Scientist: The target is a short chain dehydrogenase-like proteobacteria domain-containing protein from Erythrobacteraceae.

Target sequence: MGEARHVDWECQRDLPQGALNAHTFFVSQMLPIVREAIEDAACLSLTVALPPAGSDHDGWRKSLAGDLARTYAPKRVNIAGGEPGAALDRVLDYLKDAPGVTGHYVQAHD

Starting antibody Fv, numbered sequentially along each chain: VH: EVQLVQSGAEVKKPGASVKVSCKASGFSFTSGLFHWVRQRPGQGLEWIGWINVENGKTMFDPKFQGKARITVDASISTAYLELSRLRSDDTAVYYCSRLLSRYWGQGTLVTVSS VL: AVVMTQTPLSLPVTLGQPASISCKSSQSPLQINYNQLVNWFQQRPGQSPKRLIYLTKNLTSGVPDRFSGSGSGTDFTLKISRVEAEDLGVYYCWQLLDLPATFGQGTKLEIK

This is the structural model for those sequences.
């Protein structure tokens, strides 16, 4: 029987420009779907992968990661940022198998 | 055990309304999305819309906007789909689903005929 | 709305052989970085749909591991490594990243 233990939720569509607009859009349109994935009893860990963004987005991304991790403990919830590719894959692989790593926003860099 | 149990089959005349219920058990009813999906005879699945249990906000496929209404009663862990101005091509099985559609109700047949 | 196109619409198979179903999503030409997320469902005659795969590649608990999902961008695949009699029915792909959520037309899996 198959069972998913870690879920990568990849948001690879463009978000609205500006930190407030991107935050508002994500919370209203995507977060309910992300939360349903976390709430599945088979999910023990989830990482949300977001498109790259400037440092003005760090605040909302870090806060959301923390809020999700606290809400769904003992499940691990993290947010990764970056373009699809090897650097992001390394971050996703790290977060997938990192016991105790939760509530972080980790950016992929080349 | 997670279950979604829907109300029984309905027979309606054109122009009438119908309200289908979907009662959830075996999980928390405080958050998440209830989806409604229809399947007309011999056809595929069509998404109607959803309701966010936490805040009551809804989203619909445009072809159901103004025709369908989705509500919840959290006190009895139940979601509802109401369809108005029924036509014969509204004859279908109507399903509810939860948790990224992992769980589905048994379906409710609504038959619209004169 | 995003259109999900399944191929084939009818898939005759021999028991014990592999099967593969394709699902392609439409895409606006103005969106450059677009990856869809797809759930796969099985519906046996007279039954409710059953989720097999969610978020493209995650197997639903209790579903046999002969089912797998893959893909990225706009191209997605459901594979059955060895078809068994219980696998007969209609298969649907579904996306919910770009509302309104939309299903593919369905692929009927049937024995030759």
């Amino acid at each position: 029987m198959g069972e998913a233990r870690h879920v990568d939720w990849e948001c690879q569509r463009d978000l609205p420009q500006g930190a407030l607009n991107a935050h508002t859009f994500f919370v209203s349109q995507m977060l309910p779907i992300v939360r349903e994935a976390i709430e599945d009893a088979a999910c023990l860990s989830l990482t949300v992968a977001l498109p790259p963004a400037g440092s003005d987005h760090d605040g909302w991304r870090k806060s959301l990661a923390g809020d999700l991790a606290r809400t769904y403990a003992p499940k691990r919830v993290n947010i990764a940022g970056g373009e699809p590719g090897a650097a992001l894959d390394r971050v996703l692989d790290y977060l997938k198998d990192a016991p105790g790593v939760t509530g972080h926003y980790v950016q992929a860099h080349d | 055990e997670v279950q979604l149990v829907q109300s029984g089959a309905e027979v309606k005349k054109p122009g009438a309304s119908v309200k289908v219920s979907c009662k959830a058990s075996g999980f928390s009813f405080t958050s998440g999305l209830f989806h409604w999906v229809r399947q007309r005879p011999g056809q595929g699945l069509e998404w109607i819309g959803w309701i966010n249990v936490e805040n009551g906000k809804t989203m619909f496929d445009p072809k159901f906007q103004g025709k369908a209404r989705i509500t919840v009663d959290a006190s009895i862990s139940t979601a509802y789909l109401e369809l108005s101005r029924l036509r014969s091509d509204d004859t279908a099985v109507y399903y509810c689903s939860r948790l990224l559609s992992r769980y589905w109700g048994q379906g409710t047949l609504v038959t619209v005929s004169s | 709305a995003v259109v999900m196109t399944q191929t084939p619409l009818s898939l005759p198979v021999t028991l014990g052989q592999p099967a593969s179903i394709s699902c392609k999503s439409s895409q606006s030409p103005l969106q450059i970085n677009y990856n869809q997320l797809v759930n796969w469902f099985q519906q046996r005659p007279g039954q409710s749909p059953k989720r097999l795969i969610y978020l493209t590649k995650n197997l639903t608990s209790g579903v046999p591991d002969r089912f797998s999902g893959s893909g990225s961008g706009t191209d997605f695949t459901l594979k059955i490594s060895r078809v068994e009699a219980e696998d007969l029915g209609v298969y649907y792909c579904w996306q919910l990243l770009d509302l309104p959520a939309t299903f593919g037309q369905g692929t009927k899996l049937e024995i030759k």

Colleague: Every structure and outcome here is a computed prediction, with no lab measurement behind it.

Scientist: The first mutant pairs H:L100N with H:R102T, both in CDR-H3. What do the original residues do?

Colleague: H:L100 lies against E36 and A37 on a target helix and makes a backbone hydrogen bond to E36. H:R102 forms a salt bridge with the target's D40. Predicted binding is greatly reduced, and no reliable bound structure emerges. Losing a hydrophobic contact and a charge pair together could explain it. We keep the starting sequence as the working design.

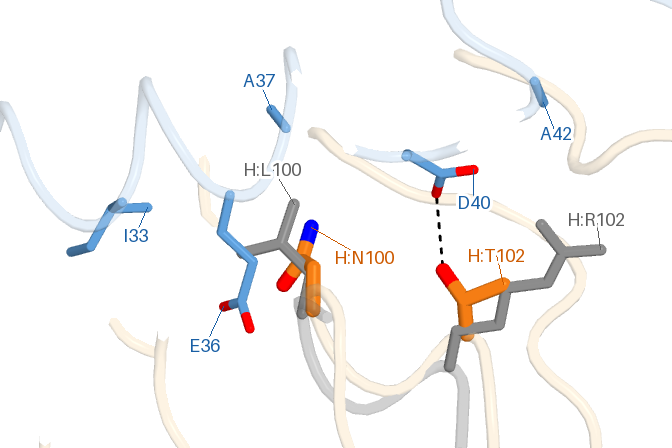
H:L100N and H:R102T near target residues E36, A37 and D40, with old side chains in gray, new ones in orange and target residues in blue. The close-ups each come from a single predicted structure, whose polar contacts are dashed; the discussion ignores those that don't recur across predictions.

Scientist: What about H:L100Q with L:Y54F?

Colleague: That changes the same leucine, plus a light-chain framework tyrosine resting on V7 in a target strand. The mutant is a far poorer predicted binder, again with uncertain placement. A polar amide may suit the spot beside A37 badly, but I can't separate that from the loss of the tyrosine hydroxyl.

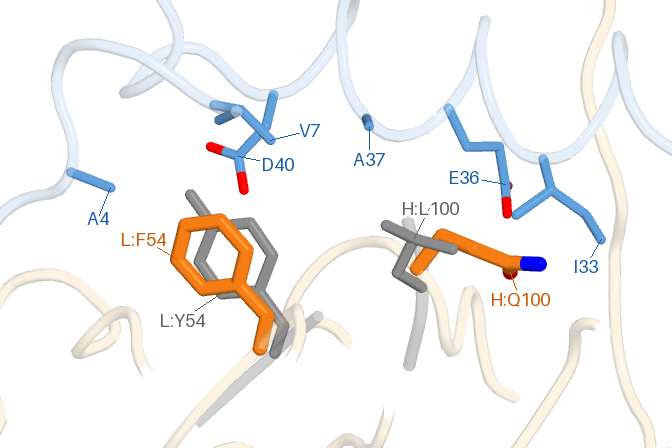
H:L100Q and L:Y54F laid onto the earlier design's pose, with target residues V7, E36 and A37.

Scientist: And H:R102A with L:L55W?

Colleague: The arginine pairs with D40, while L:L55 in CDR-L2 sits against the target's W9. This combination is expected to reduce affinity sharply, and it yields no trustworthy pose. Alanine cannot make the salt bridge, and a second tryptophan might crowd W9.

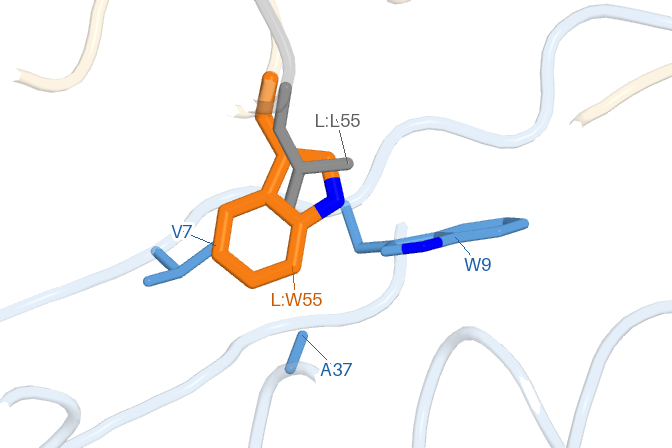
L:L55W laid onto the earlier design's pose, with target residues V7, W9 and A37.

Scientist: Suppose we combine H:L100M and L:L96K.

Colleague: Both leucines touch the helix, H:L100 at E36 and A37, and L:L96, from CDR-L3, at I33. The mutant underperforms in silico, and its binding mode is unresolved. Methionine stays hydrophobic but has a different shape, while lysine would bring a charge to a nonpolar contact. Either could be responsible.

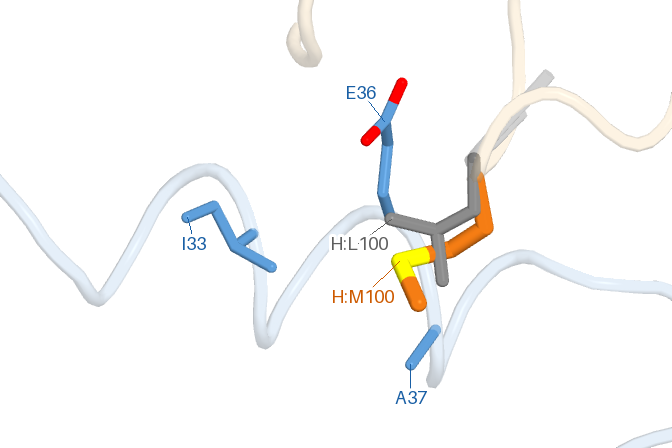
H:L100M near target residues I33, E36 and A37.

Scientist: How does H:L99K fare with H:R102S?

Colleague: H:L99 hydrogen-bonds to E36 through its backbone, and H:R102 has its salt bridge to D40. Predicted binding is reduced, with no dependable structure to inspect. A lysine elsewhere in the loop apparently cannot stand in for the arginine, even near these acidic residues.

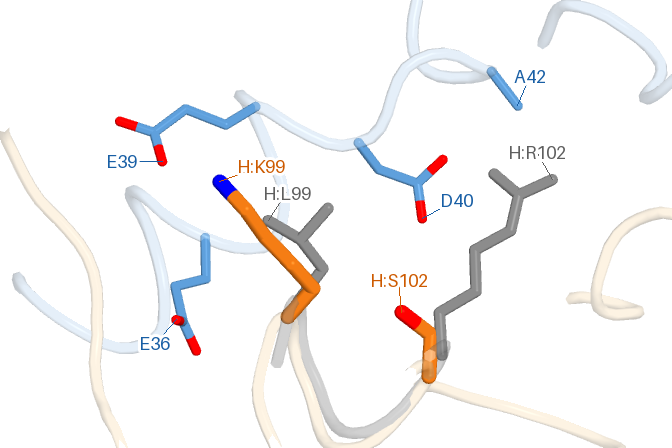
H:L99K and H:R102S near target residues E36, E39 and D40.

Scientist: What happens with H:S31I and L:L37I?

Colleague: H:S31 in CDR-H1 hydrogen-bonds to E39, and L:L37 in CDR-L1 contacts W9. The pair is expected to enhance affinity. H:I31 now lies along R35 and E39, whose side chains offer nonpolar stems despite their charged tips. L:I37 keeps W9 and also reaches I33. Broader packing probably outweighs the lost hydrogen bond, though neither mutation can take the credit alone. This becomes the working design.

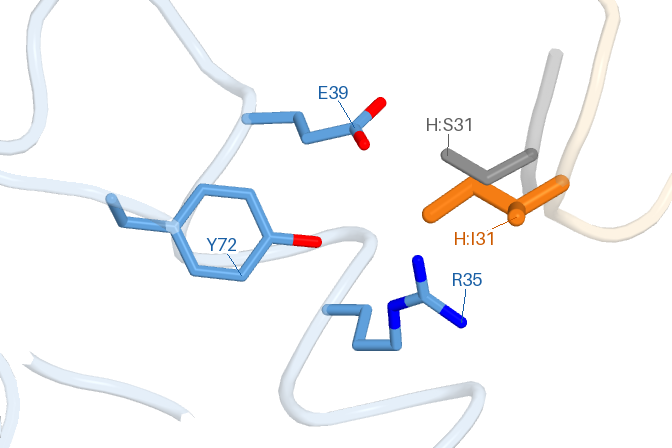
H:S31I beside target residues R35 and E39.

Scientist: From there, what about L:P29F and L:Y54H?

Colleague: L:P29 in CDR-L1 has no stable contact with the target, and L:Y54 rests on V7. The result is a poorer predicted binder. The phenylalanine finds no lasting partner, the histidine still touches V7, and L:I37 loses W9. Replacing the proline may reshape CDR-L1, or the smaller, more polar histidine may cover V7 less well.

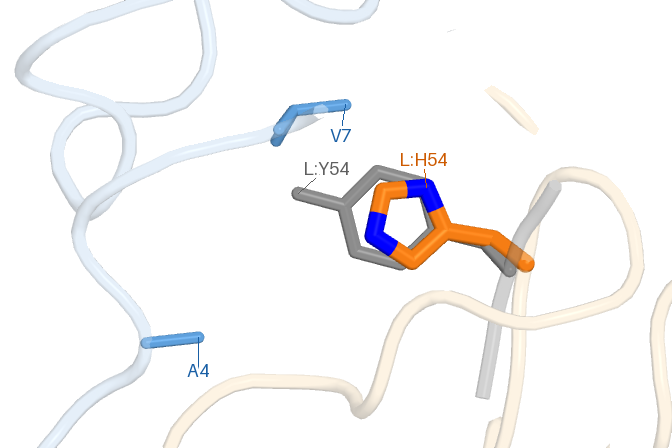
L:Y54H near target residues A4 and V7.

Scientist: And H:L33Y together with L:N35I?

Colleague: In the working design, H:L33 makes a backbone hydrogen bond to E36, and L:N35 touches W9. This mutant outperforms it in silico. H:Y33 keeps the hydrogen bond and lays its ring against P32 and I33, while L:I35 settles onto F25 and Q29. Both plausibly bury more of the helical surface, and both are carried forward.

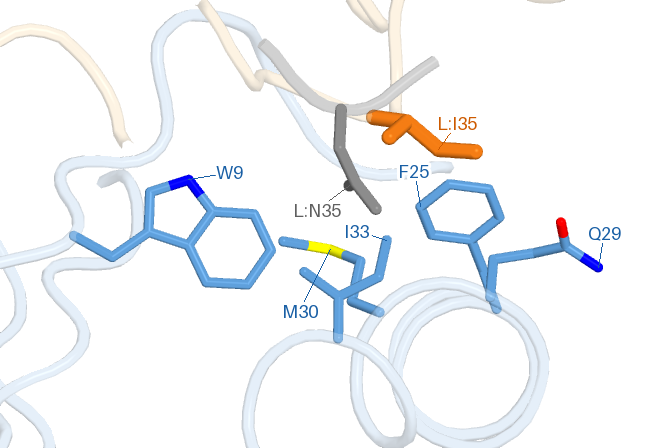
L:N35I among target residues W9, F25, Q29, M30 and I33.

Scientist: What do H:R102G and L:Y34S do?

Colleague: They replace the partner of D40 and a CDR-L1 tyrosine that only grazes F25. Predicted binding is reduced by a wide margin. The glycine holds no contact, and the serine just brushes R13. H:S101 gains a hydrogen bond to E36, but H:L100 loses A37, and L:G73 loses a backbone hydrogen bond to Q12. I suspect the missing salt bridge, since mutants lacking H:R102 keep underperforming in silico, although each carries a second mutation.

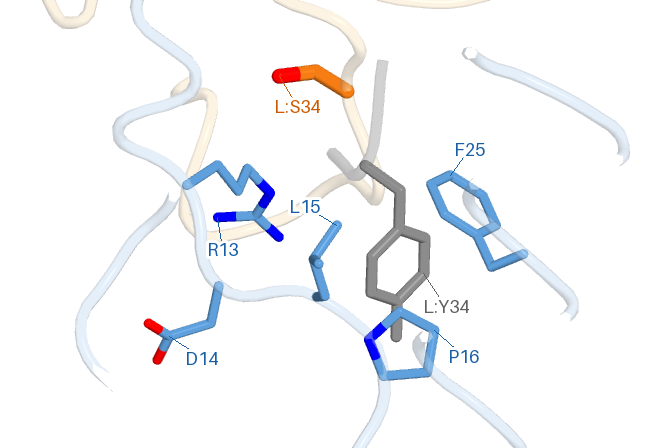
L:Y34S near target residues R13, D14 and F25.

Scientist: What about L:T56L alone?

Colleague: That CDR-L2 threonine makes only glancing contact with Q12, in a target loop. Predicted binding is improved, so the leucine joins the working design. It hardly touches Q12 either, and the hydrogen bond between L:G73 and Q12 disappears. The gain belongs to this mutation, but the contacts don't explain it.

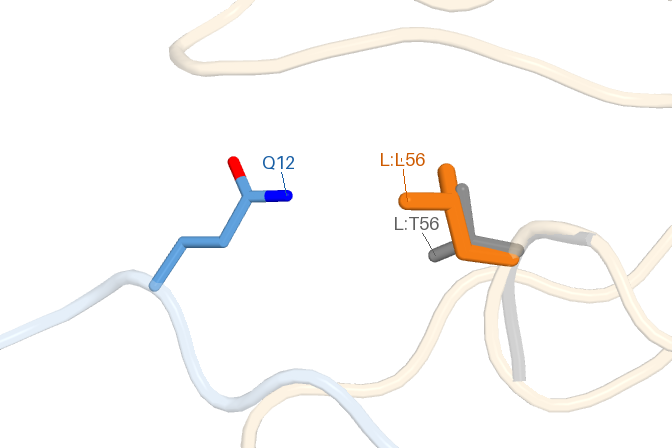
L:T56L near target residue Q12.

Scientist: Now take H:Y33L with H:L99I.

Colleague: H:Y33 covers P32 and I33, H:L99 leans on E36, and both make backbone hydrogen bonds to E36. These mutations are expected to reduce affinity. The restored leucine barely reaches E36, and the isoleucine makes no persistent contact. H:I31 also loses E36, and L:Q36 loses the target's C11. Removing the ring and branching the side chain next to the CDR-H3 backbone may both loosen the fit around E36. We keep the tyrosine and H:L99.

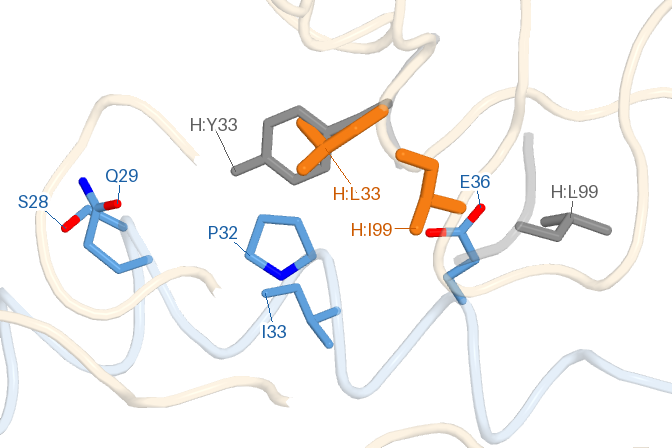
H:Y33L and H:L99I near target residues P32, I33 and E36.

Scientist: How about L:I32K and L:P100R?

Colleague: These sit in CDR-L1 and CDR-L3, and neither original residue touches the target consistently. The mutant is a better predicted binder and becomes the working design. The new side chains have no steady partners either. Elsewhere, L:I35 gains packing on F25 and M30, and L:S61 hydrogen-bonds to the backbone of E3, while H:L99 loses its hydrogen bond to E36 and L:Q36 lets go of W9 and C11. The effect looks indirect, perhaps through loop shape or longer-range attraction to the target's acidic residues.

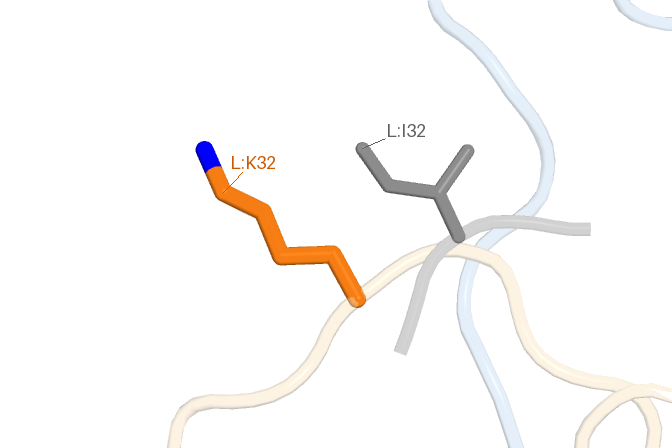
L:I32K with the old binder laid onto the new pose, and no target residue close enough to be drawn.

Scientist: And H:L99E with L:Y34H?

Colleague: H:L99 rests against E36, and L:Y34 now skims R13 and D14. The mutant underperforms severely in silico and has no convincing bound arrangement. A glutamate beside E36 would likely be repelled, though the histidine could contribute. Lysine and isoleucine at H:99 also appear in poorer predicted binders, so shape may matter as well as charge.

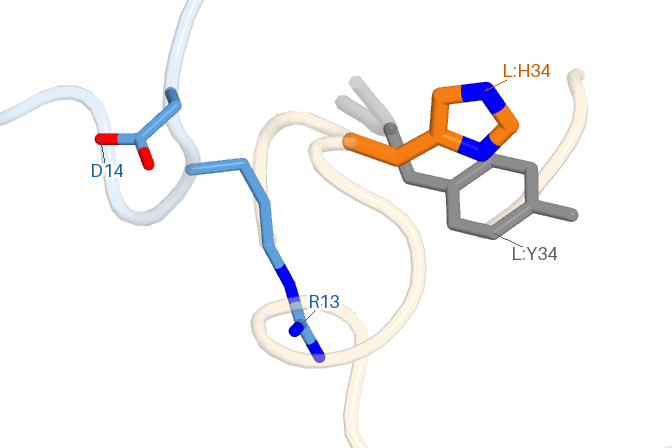
L:Y34H laid onto the earlier design's pose, with target residues R13 and D14.

Scientist: What comes of H:Y33F and L:P29K?

Colleague: H:Y33 contacts P32 and makes its backbone hydrogen bond to E36, while L:P29 lightly touches R13. Predicted binding is essentially unchanged. Phenylalanine preserves both interactions, suggesting that the ring matters more than the hydroxyl. The lysine has no regular partner, so the proline seems replaceable here. H:L99 regains its bond to E36, and L:S61 loses its bond to E3. The working design stays as it is.

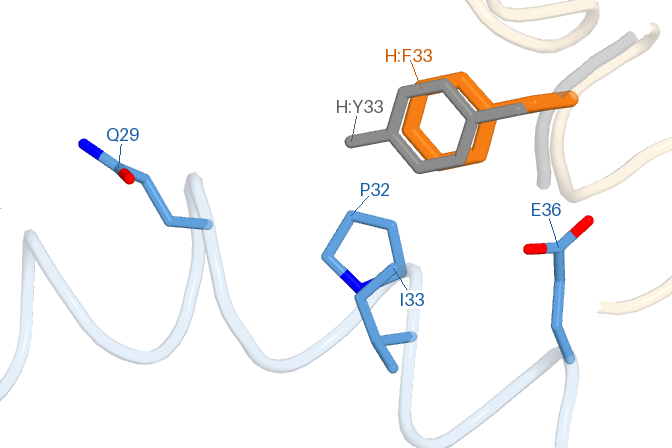
H:Y33F near target residues P32, I33 and E36.

Scientist: And L:Y34V by itself?

Colleague: The tyrosine has just those faint contacts with R13 and D14. The mutant is a comparable predicted binder, so it isn't adopted. Valine makes a backbone hydrogen bond to R13 and nestles against Q29, and H:L99 recovers its bond to E36. Added contacts need not raise predicted affinity. The ring appears dispensable, which hints that the earlier serine and histidine mutants suffer mainly from their heavy-chain mutations, though polarity here is never tested alone.

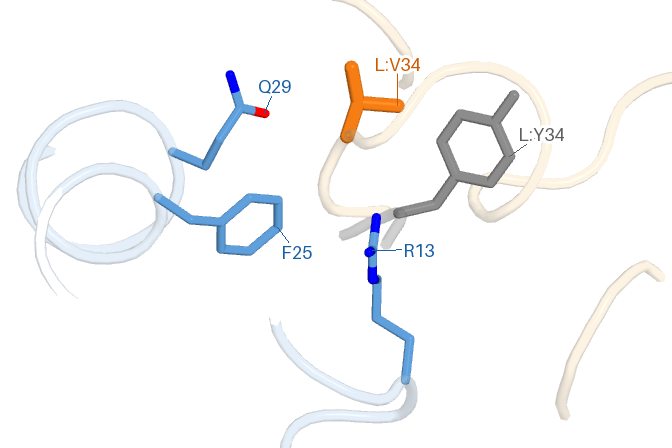
L:Y34V among target residues R13, F25 and Q29.

Scientist: Which design is best overall?

Colleague: The one carrying H:S31I, H:L33Y, L:I32K, L:N35I, L:L37I, L:T56L and L:P100R. It is a far better predicted binder than the start, with a confidently modelled interface.

Final sequence: VH: EVQLVQSGAEVKKPGASVKVSCKASGFSFTIGYFHWVRQRPGQGLEWIGWINVENGKTMFDPKFQGKARITVDASISTAYLELSRLRSDDTAVYYCSRLLSRYWGQGTLVTVSS VL: AVVMTQTPLSLPVTLGQPASISCKSSQSPLQKNYIQIVNWFQQRPGQSPKRLIYLLKNLTSGVPDRFSGSGSGTDFTLKISRVEAEDLGVYYCWQLLDLRATFGQGTKLEIK

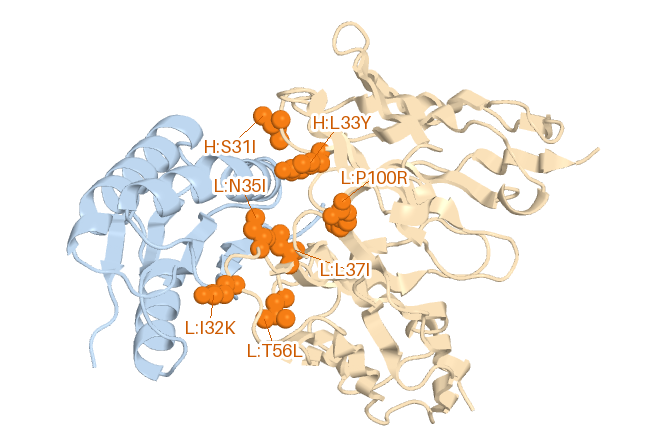
The whole final complex, with the target in pale blue, the binder in pale orange and side chains that differ from the start as orange spheres.

Scientist: So what does this target want from a binder?

Colleague: The predictions favor nonpolar cover over its helical surface. That means isoleucine at H:31 along R35, E36 and E39, an aromatic ring at H:33 on P32, and leucines at H:99 on E36 and H:100 on I33 and A37. L:I35 covers F25, Q29, M30 and I33, and L:I37 spans I33 and W9. Along the strand, L:Y54 and L:L55 cover V7 and W9. Complementary charges complete the interface: H:R102 and L:R51 pair with D40, H:E54 with R35, and L:K57 with E10. Leucine at L:56 and the basic pair at L:32 and L:100 are also favored, for less clear reasons.

The predictions argue against removing H:R102, making H:100 polar, or putting a charge at H:99 or L:96. Replacing L:Y54 or enlarging L:L55 also looks risky. All of those warnings come from paired mutations, so the blame on any one position remains an inference.